Client: The target is the uncharacterized protein MG376 from Mycoplasma genitalium.

Target sequence: MLNCVFLEGEIESTKWSHKKTGFLVTIKQKRLFGERSFTDFFVFYANGQLAFELEAYTQKFKTISIEGILRTYLEKRSGIWKTTIEVVKIMKPNSKVMIDYQES

Starting minibinder: GNISFIEAVRRVALKYGVYFRDAIREAEGEEELEEAIRGLAYLLLFARNRGLSPAQLREVRGRYEPKLTPDQRRQLAAKVRELQ

Structure prediction before any mutation:
């Protein structure tokens, strides 16, 4: 079954989980719609060796590109299935998107 | 400011080598001890697999190993082998 996510963005913040078992990265992506700009924030994480790699990466670079997979868990308090993004691989930041200011 | 990625890896390894050393020393009970040892094992595997030199790896080891008991060192070695 296909389950793959590719994300790239500016690193907004980082956080270790309790007891340093997982490392979370929040990125932002700006998109333009006419004269307005909108910012989306995405959170992804890694455990184990890759968590330390993410931290080392975020110390060096301001942008990050990742391949990940969607994971779900049942939030006990709400009874709602939540979706998270687990990092599988840190990609080379070779995707340069020309920012065109578009009027709509 | 602008550091190489290898330098970032080294800094992370040194920082969390100290963190997990302290977590091992402060662990209350076997579960917390095992969690701290596992964290250190993952850190060491990360450092090796991301290309720290033998000298750099010795530097990281120097930050935690002298503070571990012989039994904790044995448990760490076993955990590294398990997760490898």
């Amino acid at each position: 079954m296909l389950n793959c996510v590719f994300l790239e963005g500016e690193i907004e913040s980082t956080k270790w989980s309790h007891k340093k078992t997982g490392f979370l990265v929040t990125i932002k992506q700006k998109r333009l719609f006419g004269e307005r700009s909108f910012t989306d924030f995405f959170v992804f994480y890694a455990n184990g060796q890759l968590a330390f790699e993410l931290e080392a990466y975020t110390q060096k670079f301001k942008t990050i590109s990742i391949e990940g997979i969607l994971r779900t868990y049942l939030e006990k308090r709400s009874g709602i299935w939540k979706t998270t993004i687990e990092v599988v691989k840190i990609m080379k930041p070779n995707s340069k998107v020309m920012i065109d200011y578009q009027e709509s | 400011g602008n550091i190489s990625f290898i330098e970032a890896v080294r800094r992370v390894a040194l920082k969390y080598g100290v963190y997990f050393r302290d977590a091992i020393r402060e662990a209350e009970g076997e579960e917390e001890l095992e969690e701290a040892i596992r964290g250190l094992a993952y850190l060491l595997l990360f450092a090796r697999n991301r290309g720290l030199s033998p000298a750099q790896l010795r530097e990281v080891r120097g930050r935690y190993e002298p503070k571990l008991t012989p039994d904790q060192r044995r448990q760490l070695a076993a955990k590294v082998r398990e997760l490898q």

Consultant: Every structure and every effect on binding here is a computational prediction, not a measurement.

Client: With the starting design as the template, does N2D/Y19E/R50K undermine what it already does well?

Consultant: Yes, predicted binding is worse, so the template stays. In the binder's opening loop, D2 loses the hydrogen bond from N2 to target K60. On helix 1, E19 trades packing against target K20 for a salt bridge, while on helix 2, K50 keeps the arginine's packing and salt bridge with target E53. Binder K15 also loses its salt bridge to target E55. The losses may outweigh the gains, but no single mutation can be blamed.

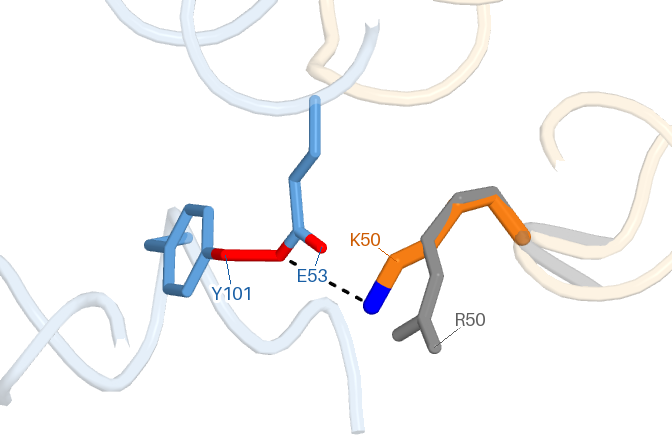
R50K near target E53 and Y101, with the old binder laid onto the new pose, the old side chain gray, the new one orange and target residues blue. In every panel, a dashed line is a polar contact in that particular model; some don't hold up in repeat predictions, and the text doesn't count them.

Client: Is L43I harmful or helpful?

Consultant: Very harmful, by prediction, and it is dropped. L43 on helix 2 rests against target F52, and with isoleucine the binder has no reliable placement. The two residues are equally large and both hydrophobic, so shape is the likely issue: isoleucine branches next to the backbone, which suits a helix less well and may spoil the fit against the ring.

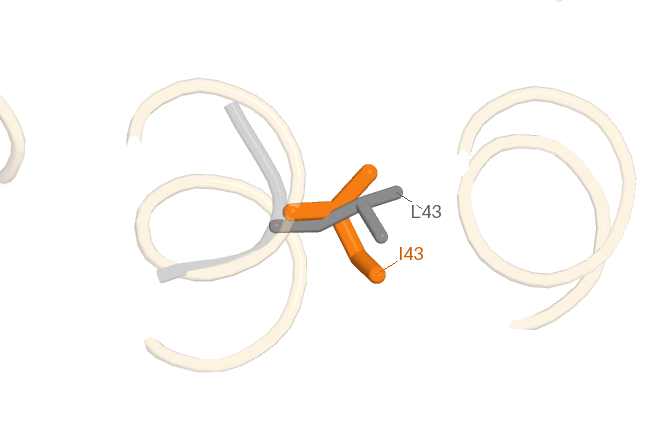
L43I, with the old binder laid onto the new pose and no target residue close enough to draw.

Client: Any binding benefit from I3W?

Consultant: Yes, a predicted benefit, and this mutant becomes the template. The backbone of I3, in the opening loop, hydrogen-bonds to target K60, whereas W3 holds no consistent contact with the target in this model. The contacts don't explain the gain.

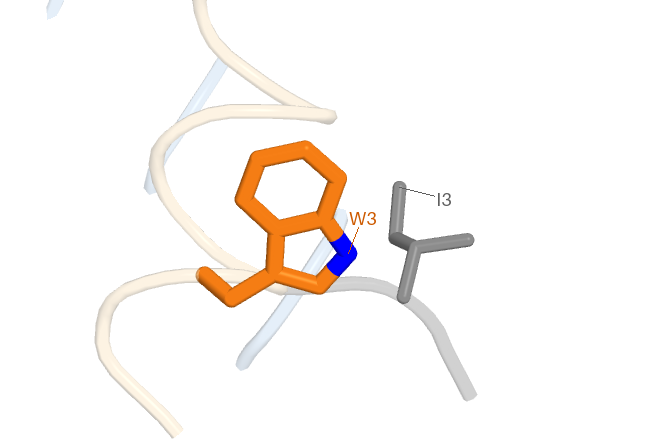
I3W, with the old binder overlaid on the new pose and no target residue near enough to show.

Client: Does F5W/Y16N/F46M undermine the new template?

Consultant: No, it is predicted to build on it, and all three mutations carry forward. On helix 1, W5 keeps the packing against target A56 and Y57 and also reaches E53 and Y101. Further along, N16 gives up the tyrosine's contacts with target W16, but still touches F52, keeps a hydrogen bond to E55 and adds one to K20. On helix 2, M46 covers target Q49, F52 and E53, as the phenylalanine does. Binder E32 also gains a salt bridge to target K19. A small amide plausibly suits the charged surroundings of position 16, but this mutant alone can't assign the credit.

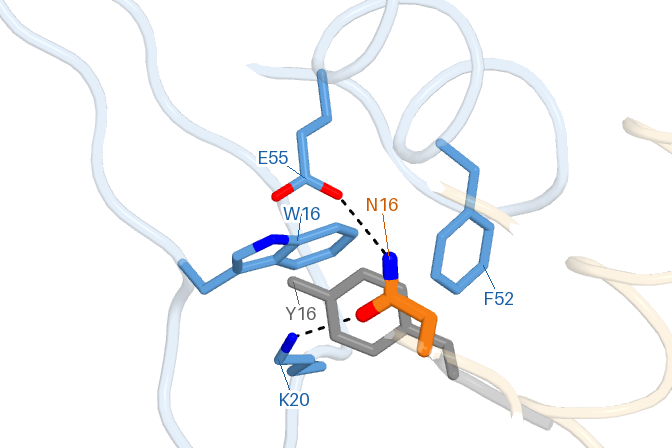
Y16N among target W16, K20, F52 and E55.

Client: Is W3Y/V9M/K15N harmful or helpful?

Consultant: Neither, according to the prediction, so the template stands. In the template's model, W3 now has the backbone hydrogen bond to target K60. Y3 keeps it and adds one to the backbone of target Q59. On helix 1, M9 packs against target A56, which valine only grazes, while N15 forfeits the salt bridge to target E55. Gains and losses may cancel, or each may matter little.

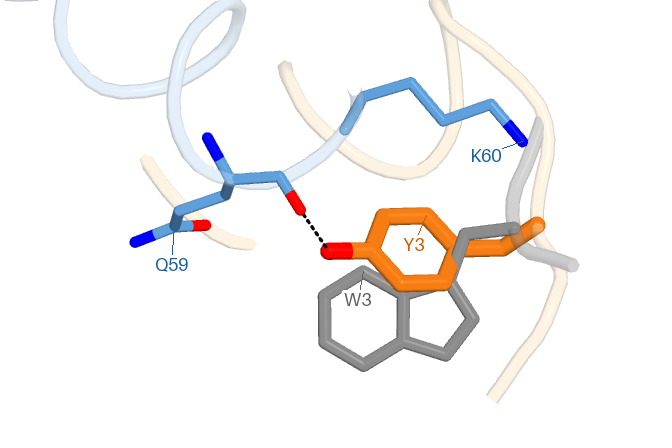
W3Y beside target Q59 and K60.

Client: Does binding get any benefit from W5F?

Consultant: Yes, a computed benefit, and the template takes F5 back. The smaller ring lets go of target E53 and Y101 but stays on A56 and Y57, and binder W3 gains packing against target K60. Phenylalanine presumably fits this surface more comfortably, even though tryptophan touches more of it. That suggests the triple mutant's gain comes from Y16N, F46M or both.

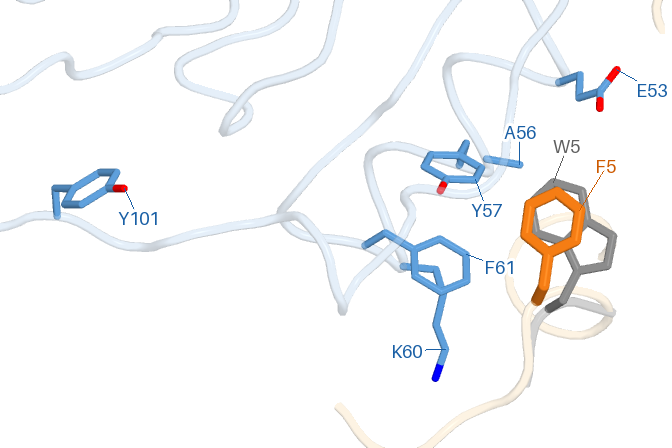
W5F with target E53, A56, Y57, K60, F61 and Y101.

Client: Does Y42N undermine what the template does well?

Consultant: No, it keeps pace in the prediction, and the template retains Y42. On helix 2, either side chain lies against target G48, Q49 and F52, so the aromatic ring seems dispensable. Elsewhere, binder W3 loses its contacts while binder S4 settles against target K60.

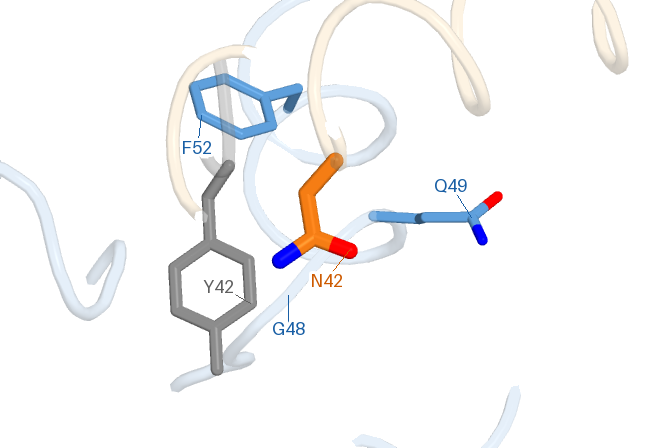
Y42N against target G48, Q49 and F52.

Client: Is W3I/N16D/Y42N harmful or helpful?

Consultant: Predicted to be very harmful, and it isn't kept. The template's contacts, from W3 to target Q59 and K60, N16 to target K20, F52 and E55, and Y42 around target Q49, give way to an uncertain docking. Y42N is tolerated alone, and W3I reverses an earlier gain. N16D is a plausible further culprit, since it replaces a hydrogen-bond donor with a negative charge beside target E55, but its effect isn't isolated.

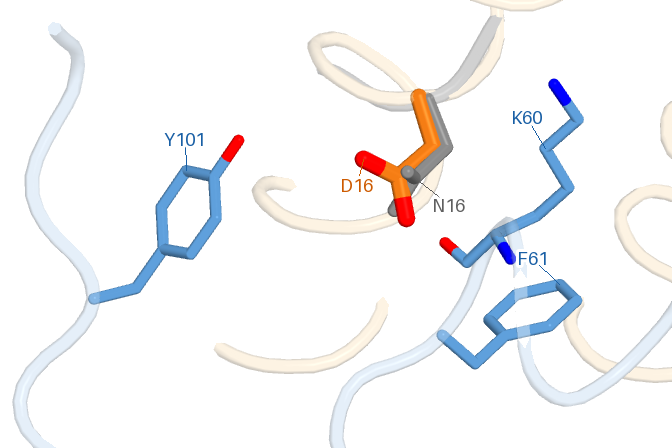
N16D with target K60, F61 and Y101, the old binder laid onto the new pose.

Client: Any binding benefit from Y42Q?

Consultant: No benefit and no harm are expected, so the template is unchanged. Glutamine stays against target G48 and Q49 but lacks the tyrosine's contact with F52, which binder V12 now touches. Position 42 apparently needn't reach that ring.

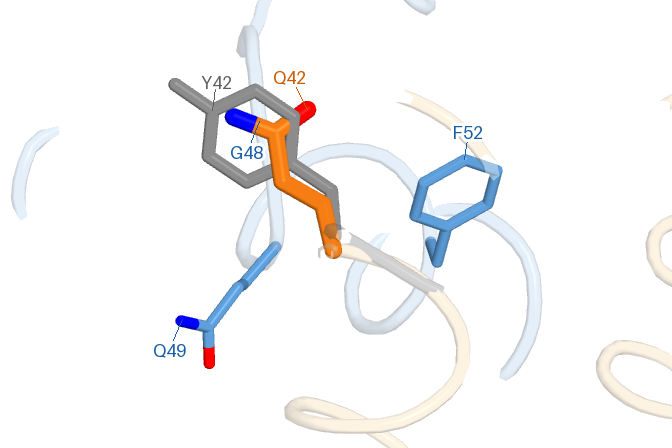
Y42Q near target G48, Q49 and F52.

Client: And does Y42T undermine the template?

Consultant: No, modelled binding holds level, and Y42 again stays. Threonine meets the same target G48, Q49 and F52, although binder L45 slips off target Q49. A side chain branched next to the backbone is thus tolerated here, unlike at neighboring position 43.

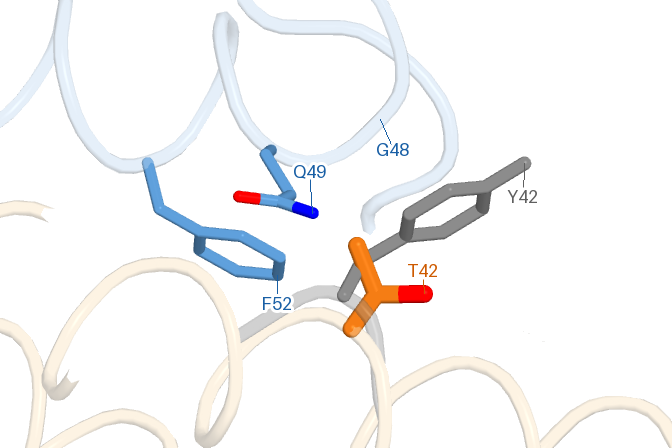
Y42T alongside target G48, Q49 and F52.

Client: Does N49L help or harm?

Consultant: It does great harm to predicted binding and is set aside. Binder N49 on helix 2 hydrogen-bonds to target Q49, and with leucine the model finds no dependable arrangement for the complex. Leucine is close in size, but its side chain can't hydrogen-bond, so the pairing of amides probably matters.

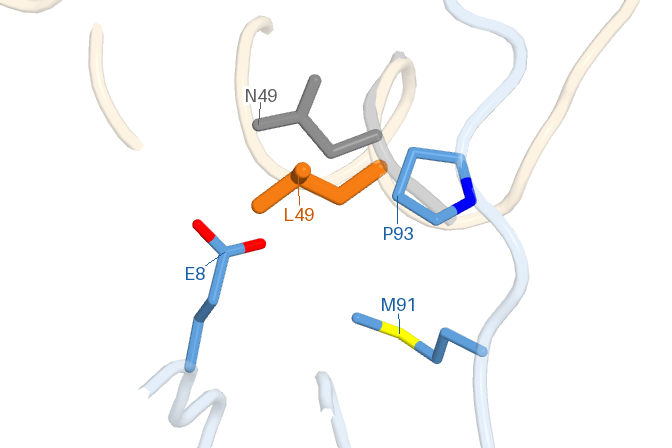
N49L with target E8, M91 and P93, the old binder overlaid on the new pose.

Client: Is there any benefit from M46F?

Consultant: None is predicted, nor any harm, so M46 remains. Both hydrophobic side chains pack against target Q49, F52 and E53, a patch that seems to accept either a flexible chain or a ring. Since undoing F46M changes little and undoing F5W helps, Y16N is the likeliest source of their joint gain, though it is never tried alone.

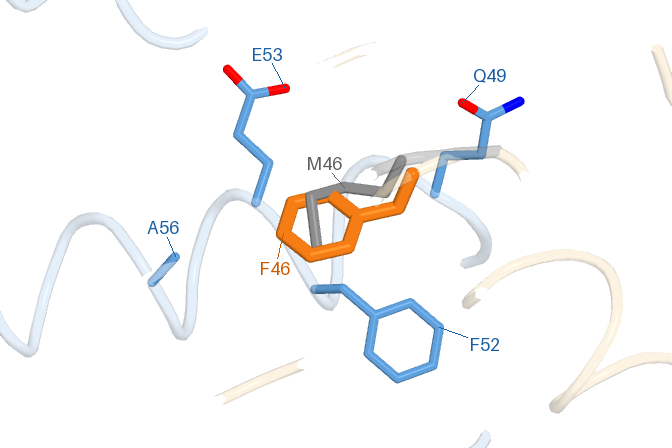
M46F beside target Q49, F52, E53 and A56.

Client: Does W3P undermine the template's hold on the target?

Consultant: Yes, the computed binding is weaker, and W3 stays. Tryptophan packs against target Q59 and K60, with a backbone hydrogen bond to K60. Proline makes no lasting contact, and new hydrogen bonds from binder S4 to target K60 and Y101 don't appear to compensate. Proline lacks both an aromatic ring and a backbone NH, and it restricts the loop. Any of these could matter, but W3's contacts come and go between models, so the cause is uncertain.

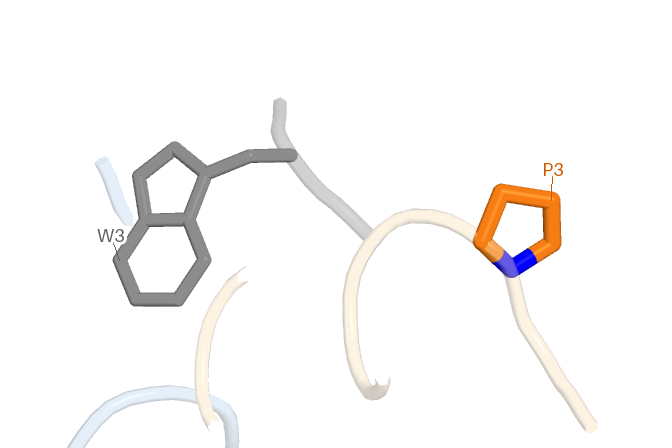
W3P, with the old binder laid onto the new pose and no target residue within drawing range.

Client: Is E35D harmful or helpful?

Consultant: Neither, as modelled, and the template keeps E35. On helix 2, the glutamate forms a salt bridge with target K19 that the shorter aspartate doesn't sustain. That bridge seems to add little, perhaps because binder E32 also pairs with the same lysine.

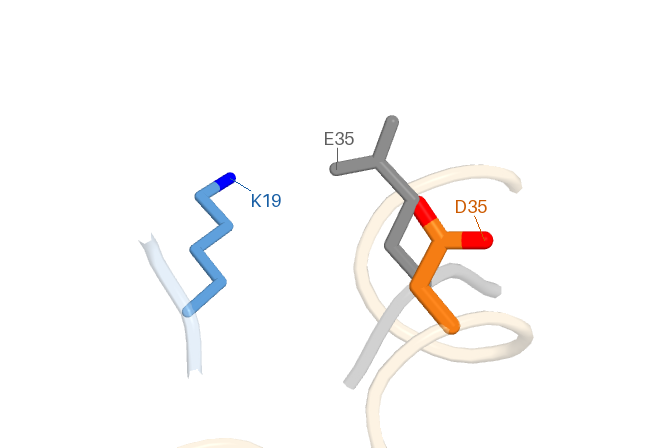
E35D near target K19.

Client: Any binding benefit from A78K?

Consultant: None. It's a large predicted liability and isn't adopted. A78 on helix 4 has no regular contact with the target, yet the lysine mutant can't be placed with confidence. Interface contacts don't account for this. A long, charged side chain may disrupt the binder's own packing.

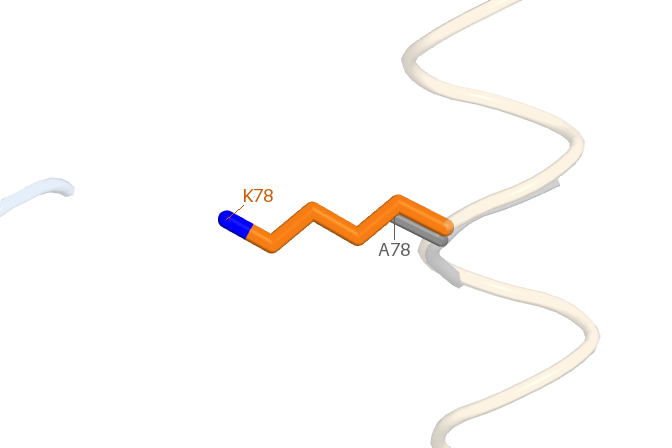
A78K, with the old binder overlaid on the new pose and no target residue close enough to appear.

Client: Does F5K undermine what the template does well?

Consultant: Yes, severely in the prediction, so F5 stays. Lysine abandons the ring's packing on target A56 and Y57, touches target F61 instead, and brings its positive charge near target K92. Both binder E32 and E35 also lose their salt bridges to target K19. Lost hydrophobic packing and charge repulsion are the likely causes.

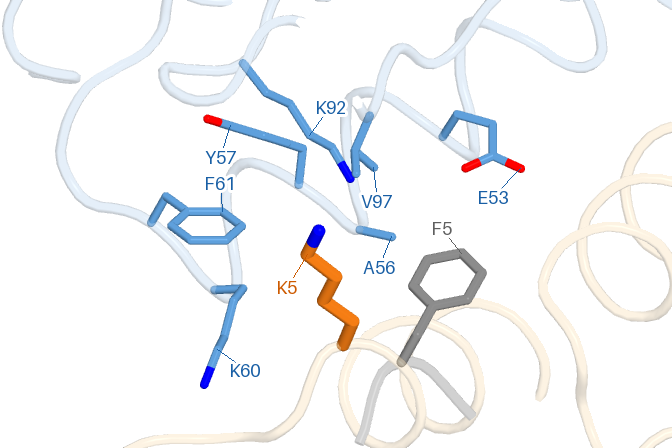
F5K among target residues including A56, Y57, F61 and K92.

Client: Which design comes out best overall?

Consultant: The template carrying I3W/Y16N/F46M, which is predicted to bind far better than the start and has a confidently modelled interface.

Its sequence: GNWSFIEAVRRVALKNGVYFRDAIREAEGEEELEEAIRGLAYLLLMARNRGLSPAQLREVRGRYEPKLTPDQRRQLAAKVRELQ

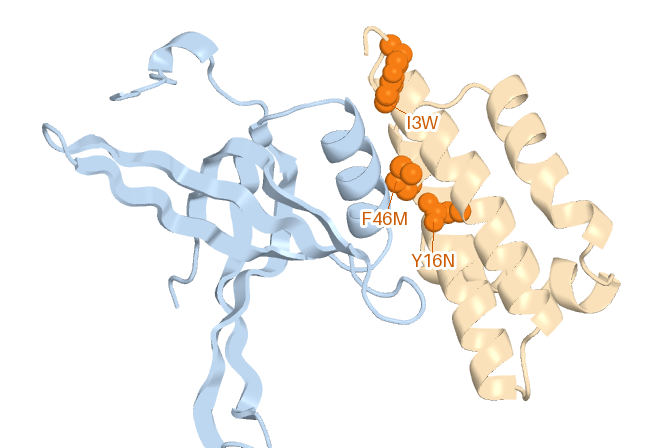
The whole final complex, with the target pale blue, the binder pale orange and the side chains that differ from the start as orange spheres.

Client: So what does this target want from a binder?

Consultant: The predictions favor two binder helices covering the target's helical surface from Q49 to Y57, with well-fitted hydrophobic side chains. Binder position 5 prefers phenylalanine against target A56 and Y57, position 43 prefers leucine against target F52, and position 46 takes methionine or phenylalanine. Around these, they favor neutral hydrogen-bonding groups: binder N49 for target Q49 and, by inference, binder N16 between target K20 and E55. Loop position 3 does well with tryptophan, and possibly tyrosine. Binder position 42 accepts several smaller polar residues, and the salt bridge from position 35 looks optional.

In the binder, the predictions argue against lysine or extra bulk at 5, isoleucine at 43, leucine at 49, proline at 3 and, less certainly, a negative charge at 16. They also favor keeping alanine over lysine at 78, even though it lies outside the interface.